# Editing a minibinder against an Acholeplasmataceae transposase

A proline marks this site, set in a loop between a leucine and an isoleucine, with a greasy helix face alongside and charged residues around the rim. The target is a transposase family protein from an Acholeplasmataceae bacterium, possibly just one domain of it. Every structure and binding effect here, however plausible, is computed rather than measured.

Target: MEELVRKLFGGTAYLAHWFEREELVLELESVQKEAECPHCKQKSSRVHSRYKRKFADLPIKGHPTRVILHCRKFFCDNPSCNHKAFTESFDFIKPMESKTERLISEVLKVSGNNSSRKAKAILEEEGIKISKATICNLKNKNC

Starting binder, 70 residues: QQSERREKIYKAIDKILDKLSKKGFSSESLEEILKSLERLRSMGSEVFGGEDDEFDIMFDLLKRLIKEKQ

Here is the predicted structure of the unmutated complex.
């Protein structure tokens, strides 16, 4: 489990998994030693605060999958930068998103060849619970 | 014994992961990995009888990781 998670969710470590009804919950923690400020690009290892991110990933064995990621904000120590703190970044999810990049890619792939109604039905059969409104918003956002 | 057969499955997963991390990934390497994945599925069915949620999760994650390397 640990090695697979480390490869699929870079910069994280596996803590636990369990089921809540039909949903697989995967709990991870960040193990990144430092983070890069998105504004000035300087690295920091000074932890400002800790918080949890919750987001959806692609289904595992047909189960809807929710990730709970323990992550951190870091101080920006660059005196030339106007930002005091920033959230660490990960390759598998963009800032402030509720879905992984691979989940968004799958939604866009299915919706690119289908109406939003049909795309919703196909995605639900795959184990992806998503509204037609969300499909439309993702299509508009990624145009 | 059950613990020995489980260990064999974990070693097989690690071997596939090692092949996936090598530079110079080729179509021949992919074919070899897919054959290893098929053998792993058979081992899992034989050891767990298709009723082990942890194996099924690991197997599906491994398939996803292989797909991302294509």
């Amino acid at each position: 489990m640990e090695e697979l998670v480390r490869k699929l969710f870079g910069g994280t470590a596996y803590l636990a998994h369990w089921f809540e009804r039909e949903e697989l919950v995967l709990e991870l923690e960040s193990v990144q030693k430092e983070a890069e400020c998105p504004h000035c690009k300087q690295k920091s290892s000074r932890v400002h605060s800790r918080y949890k991110r919750k987001f959806a990933d692609l289904p595992i064995k047909g189960h809807p999958t929710r990730v709970i990621l323990h992550c951190r904000k870091f101080f920006c120590d660059n005196p030339s930068c106007n930002h005091k703190a920033f959230t660490e970044s990960f390759d598998f999810i963009k800032p402030m998103e509720s879905k992984t990049e691979r989940l968004i890619s799958e939604v866009l792939k299915v919706s690119g060849n289908n109406s939003s109604r049909k795309a919703k039905a196909i995605l639900e059969e795959e184990g992806i619970k998503i509204s037609k409104a969300t499909i439309c918003n993702l299509k508009n956002k990624n145009c | 014994q059950q613990s020995e057969r489980r260990e064999k499955i974990y070693k097989a997963i690690d071997k596939i992961l090692d092949k996936l991390s090598k530079k110079g990934f080729s179509s021949e390497s992919l074919e070899e990995i897919l054959k290893s994945l098929e053998r792993l599925r058979s081992m899992g069915s034989e050891v767990f009888g298709g009723e082990d949620d942890e194996f099924d999760i690991m197997f599906d994650l491994l398939k996803r990781l292989i797909k991302e390397k294509q």

The binder docks mainly through helix 3. Its I57, M58, L61, L62 and L65 cover a patch including target M1, L4, L8 and I60, while its D56, R64 and E68 pair with target K61, D57 and R102.

## Round 1: R64Y

If I had to sum up the prediction for R64Y in a word, it would be better, and by a wide margin. The arginine, on helix 3, lies against target L8 and L58 and hydrogen-bonds to the backbone of P59. Tyrosine gives up L8 and the D57 salt bridge, keeps L58 and the hydrogen bond, and adds packing on P59 itself. Binder D53 also picks up a salt bridge to target K61. Aromatic rings sit well against proline, which may explain the gain. Y64 is carried forward.

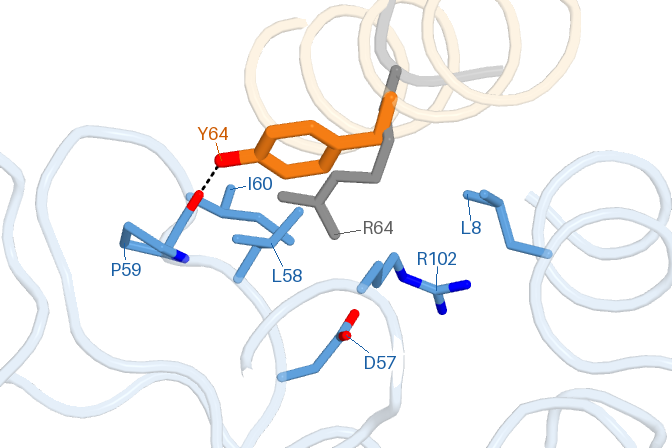
R64Y beside target L8, D57, L58 and P59, with the old side chain gray, the new one orange and target residues blue. These views use one predicted model apiece and draw its polar contacts as dashes; a bond that most other predictions lack is treated as absent in the text.

## Round 2: D56N and Y64N

Modeling suggests that with D56N and Y64N the binder loses affinity. N56 still touches target K61 but has no charge to pair with it. N64 keeps the backbone hydrogen bond to target P59 without packing on its ring, hinting that the bond alone is not enough. Both edits are dropped.

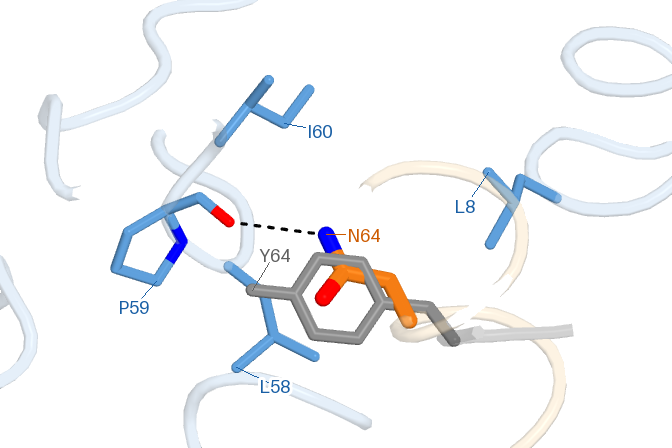
Y64N with target L58, P59 and I60.

## Round 3: L17Y, E54D, D56N and E68S

Predicted binding with L17Y, E54D, D56N and E68S falls below that of the best design so far. On helix 1, Y17 loses the leucine's contact with target L4. D54 gains a hydrogen bond to target H17, but the bridges from binder 53 and 56 to target K61, and from 68 to R102, all disappear. Those losses may add up, and the set is discarded.

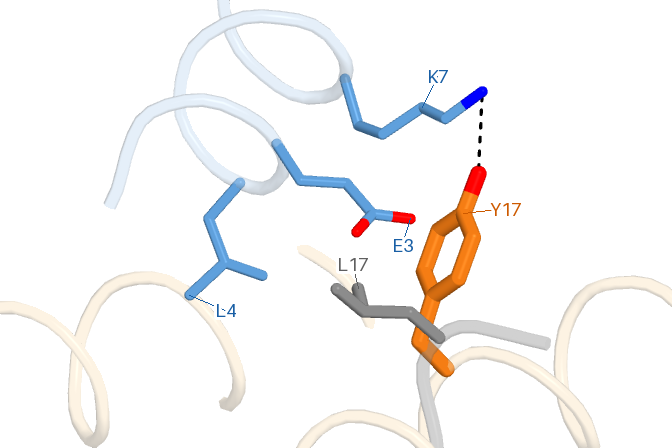
L17Y with target E3, L4 and K7.

## Round 4: Y10K

Against the best design so far, Y10K likely loses on binding. Neither side chain at this helix 1 position steadily touches the target, so the contacts offer no explanation. Y10 stays.

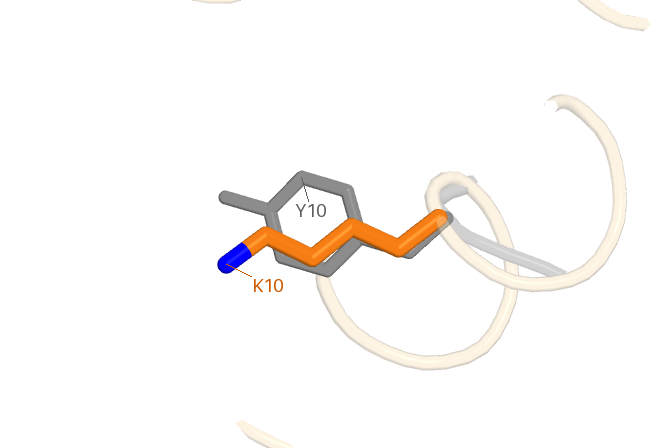
Y10K, with no target residue close enough to draw.

## Round 5: D60F and L61M

As for D60F and L61M, the binder is predicted to hold the target more tightly. F60 trades the aspartate's hydrogen bond to the target K61 backbone for packing on I60 and K61. Binder G50 now bonds to K61 through its own backbone, while D53 loses its bridge. M61 keeps target L4 and L8, leaves I60, and reaches M1, V5 and L26, as a longer, flexible side chain can. Broader nonpolar contact probably helps, though this round cannot divide the credit. Both edits are kept.

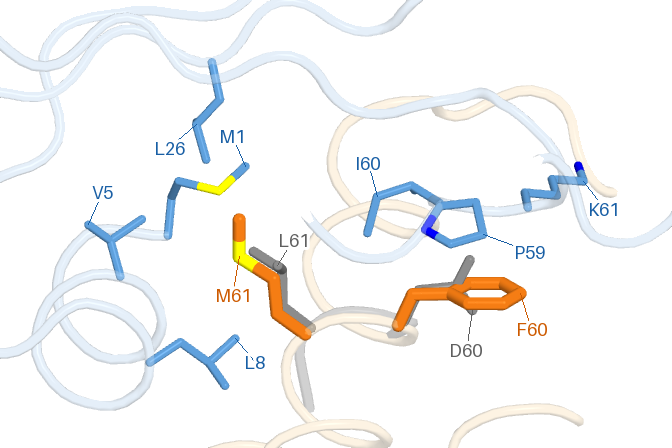
L61M and D60F with target M1, V5, L8, L26, I60 and K61.

## Round 6: L30M, G44Y, F60D and Y64M

My word for the predicted effect of L30M, G44Y, F60D and Y64M is worse. The first two, on helix 2, make no steady target contact. D60 recovers its hydrogen bond, but binder G50 loses its own, and M61 slips off target V5. M64 touches target L8, L58 and I60 but leaves P59. Removing two interface rings seems the likely cost, and none of these edits is kept.

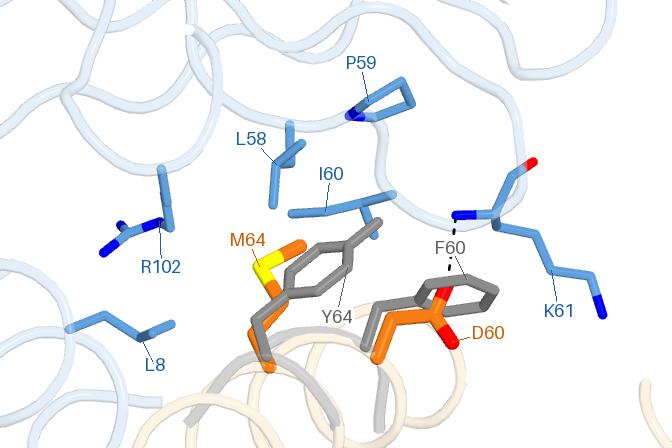
Y64M and F60D with target L8, L58, P59, I60 and K61.

## Round 7: D56E

With D56E, the modeled binder retains about the same affinity. The longer glutamate still rests against target K61, but the salt bridge is gone, so that pairing appears dispensable here. With nothing gained, D56 stays.

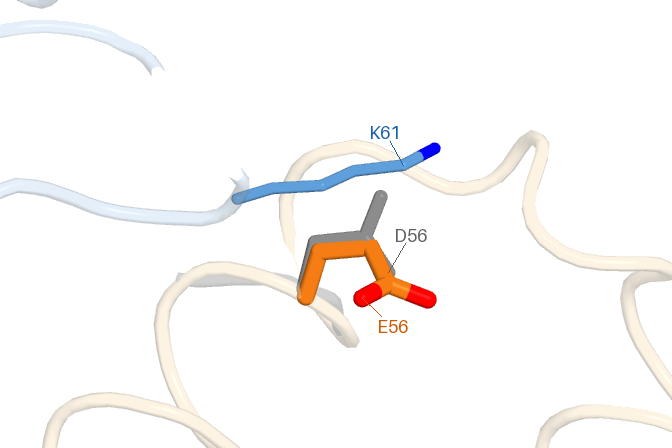
D56E with target K61.

## Round 8: Y64M

Binding with Y64M alone is expected to be weaker than in the best design so far. Methionine again takes up target L8 and I60 while losing both the packing and the hydrogen bond at P59, and binder M61 loses target L26. Nonpolar contact nearby apparently cannot replace the tyrosine's fit, so Y64 remains.

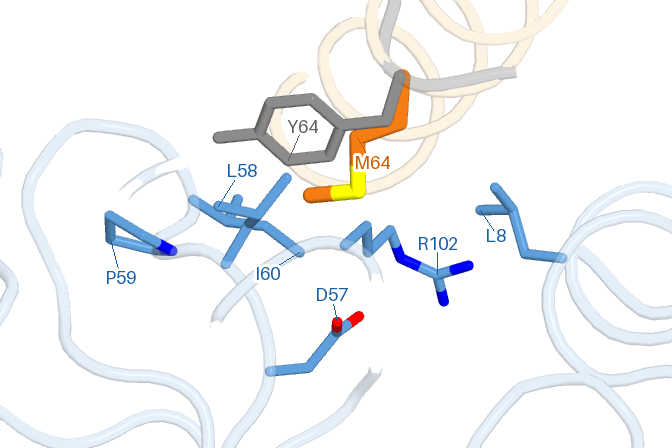
Y64M with target L8, L58, P59 and I60.

## Round 9: F59I

Set against the best design so far, F59I is predicted to lose. This helix 3 position has no steady target contact before or after, yet the interface shifts. Binder L17 leaves target E3 and K7, G50 loses its hydrogen bond, and binder R41 approaches the like-charged target K61. New contacts from binder F25 and E51 seem not to compensate. F59 may support the binder's own fold, and it stays.

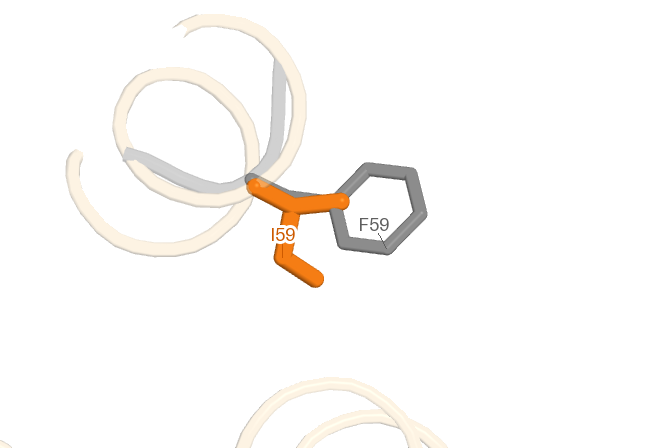
F59I, with no target residue near enough to show.

## Round 10: I57L, M61Y, Y64I and L65Y

With I57L, M61Y, Y64I and L65Y, the binder is predicted to hold far more loosely. L57 and Y65 keep their predecessors' partners. Y61 gains target I60 but loses M1 and V5, I64 abandons target P59, and the binder's G50 hydrogen bond goes. Two new rings may fit the patch poorly, on top of the loss at 64. The set is dropped.

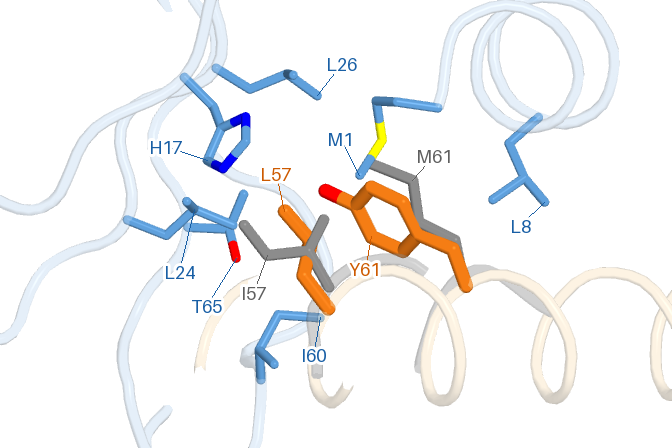
M61Y and I57L with target M1, L8, H17, L24, L26 and I60.

## Round 11: E54R, F60H, Y64F and L65H

In brief, the prediction for E54R, F60H, Y64F and L65H is much worse. No reliable docking emerges, so there are no new contacts to read. Polar histidines replace side chains that covered target I60 and L8, which could be costly. We cannot single out the lost tyrosine hydroxyl, and all four edits are set aside.

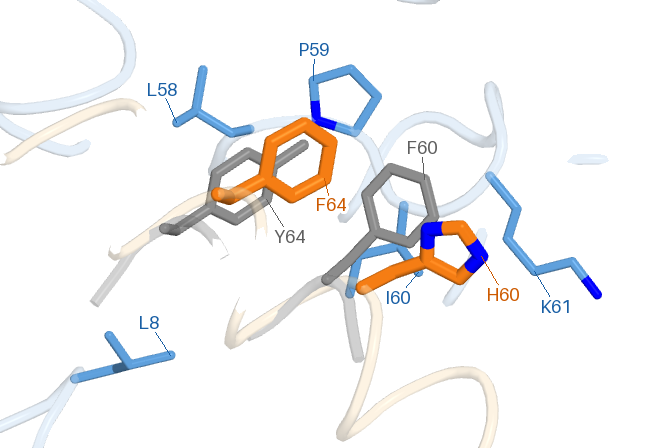
Y64F and F60H with target L8, L58, P59, I60 and K61.

## Round 12: D53Y and L62K

Modeling suggests that D53Y and L62K cost a great deal of affinity, and again the binder's placement is uncertain. Beforehand, D53 touches target F19 and L62 rests on target L4. A charge against that leucine is a plausible culprit, though the bulkier Y53 could contribute. Neither is kept.

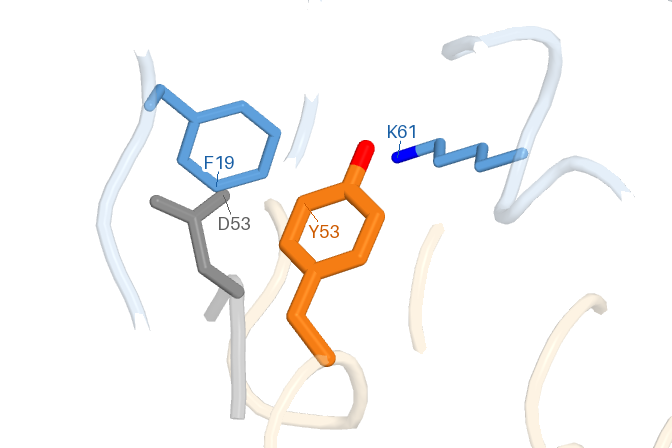
D53Y laid onto the earlier design's pose, with target F19 and K61.

## Round 13: Y64A

Predicted binding for Y64A is poorer than for the best design so far. Alanine touches only target L8, leaving L58 and P59 behind. This single edit supports the idea that position 64 needs to reach the loop, and Y64 stays.

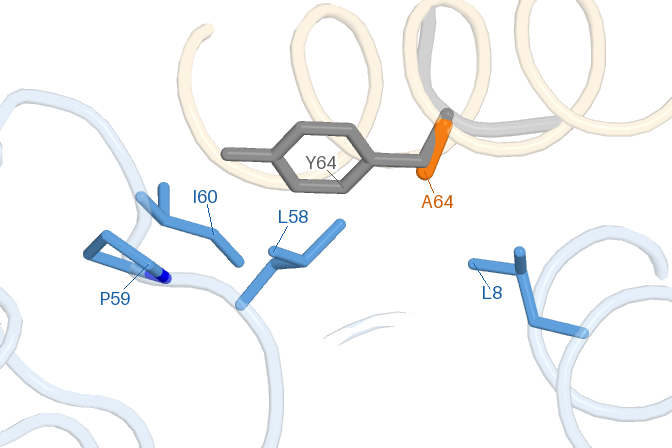
Y64A with target L8, L58, P59 and I60.

## Round 14: R5N, D14L, D53Q and L65I

Against the best design so far, the combination of R5N, D14L, D53Q and L65I likely wins on binding. N5 makes no steady contact, and Q53 keeps target F19. On helix 1, L14 now touches target E3, where the aspartate might have been repelled. I65 adds target L4 to K7 and L8. Binder I13 also reaches L4 and E54 hydrogen-bonds to target H17, although binder L17 loses K7 and M58 loses M1. Fuller coverage of the target's first helix may be the reason, but no edit is isolated. All four are carried forward.

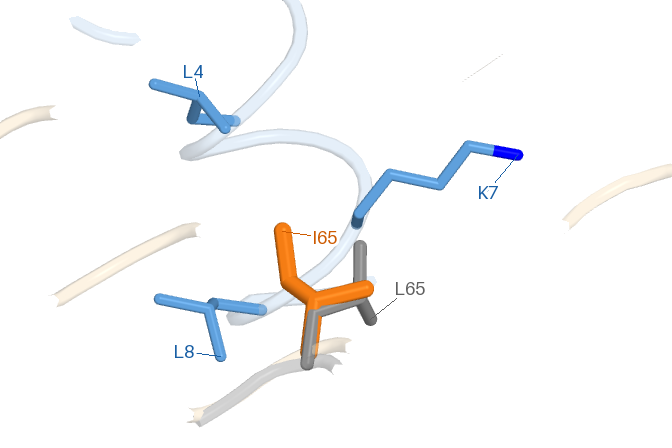
L65I with target L4, K7 and L8.

## Round 15: L14N, E54S, M61L and K67D

Turning to L14N, E54S, M61L and K67D, the modeled binder holds more loosely. N14 only grazes target E3, and S54 loses the bond to target H17. L61 regains target I60 but gives up M1, V5 and L26. D67 forfeits the lysine's bridge to target E106, while ending its like-charge approach to K109. Any of these losses could matter, and the edits are dropped.

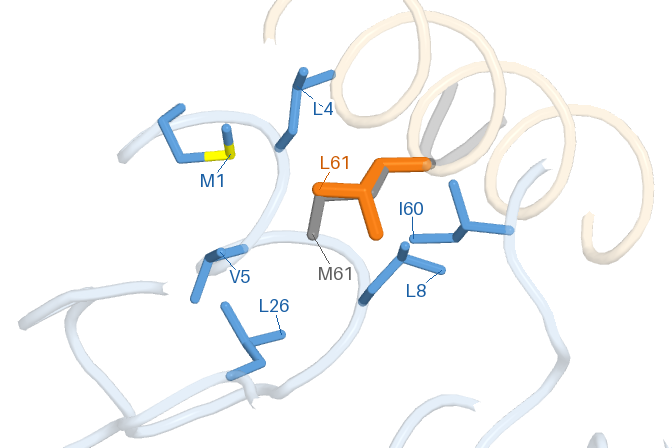
M61L with target M1, L4, V5, L8, L26 and I60.

## Round 16: L62V, I65P, K67L and E68P

My verdict on the prediction for L62V, I65P, K67L and E68P is far worse. The model finds no convincing complex. Proline lacks the backbone NH a helix needs, so two of them probably disrupt the end of helix 3. The side chains that paired with target E106 and R102 are gone too. The set is discarded.

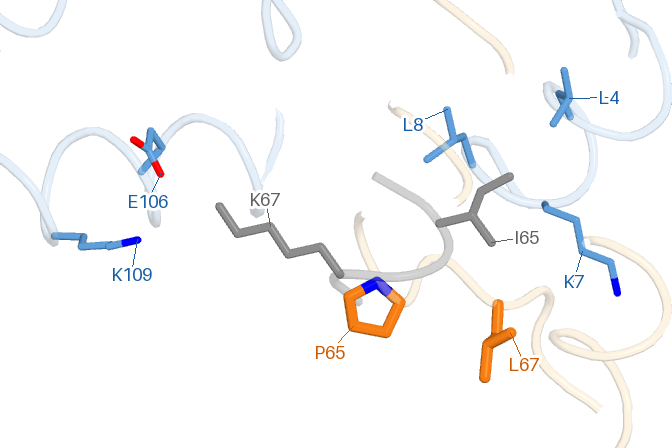
I65P and K67L laid onto the earlier design's pose, with target L4, K7, L8, E106 and K109.

## What this target wants

The best design overall comes from round 14 and carries R5N, D14L, D53Q, D60F, L61M, R64Y and L65I. It is predicted to bind far better than the start, with a confidently modeled interface.

Final binder: QQSENREKIYKAILKILDKLSKKGFSSESLEEILKSLERLRSMGSEVFGGEDQEFDIMFFMLKYIIKEKQ

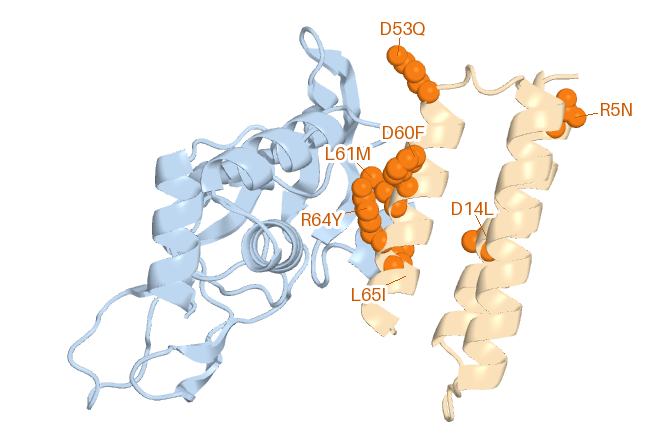
The final complex, target pale blue and binder pale orange, with side chains that differ from the start as orange spheres.

The predictions most clearly favor tyrosine at binder 64, packing on target L58 and P59 and hydrogen-bonding to the proline's backbone. They favor F60 and M61 as a pair, the ring covering target I60 and K61 and the methionine reaching V5 and L26. Aliphatic side chains at binder 57, 58, 62 and 65 complete the patch, with 13, 14 and 17 lying along target E3 and L4.

At the rim, the favored design pairs binder E54 with target H17, K67 with E106, and E68 with R102, though none is tested alone. The salt bridge from binder 56 appears optional.

The predictions argue against losing Y64 and, less directly, against polar or charged groups on the greasy patch, tyrosines at 61 and 65 together, and prolines in helix 3. They also favor leaving binder Y10 and F59 in place, even though neither steadily touches the target.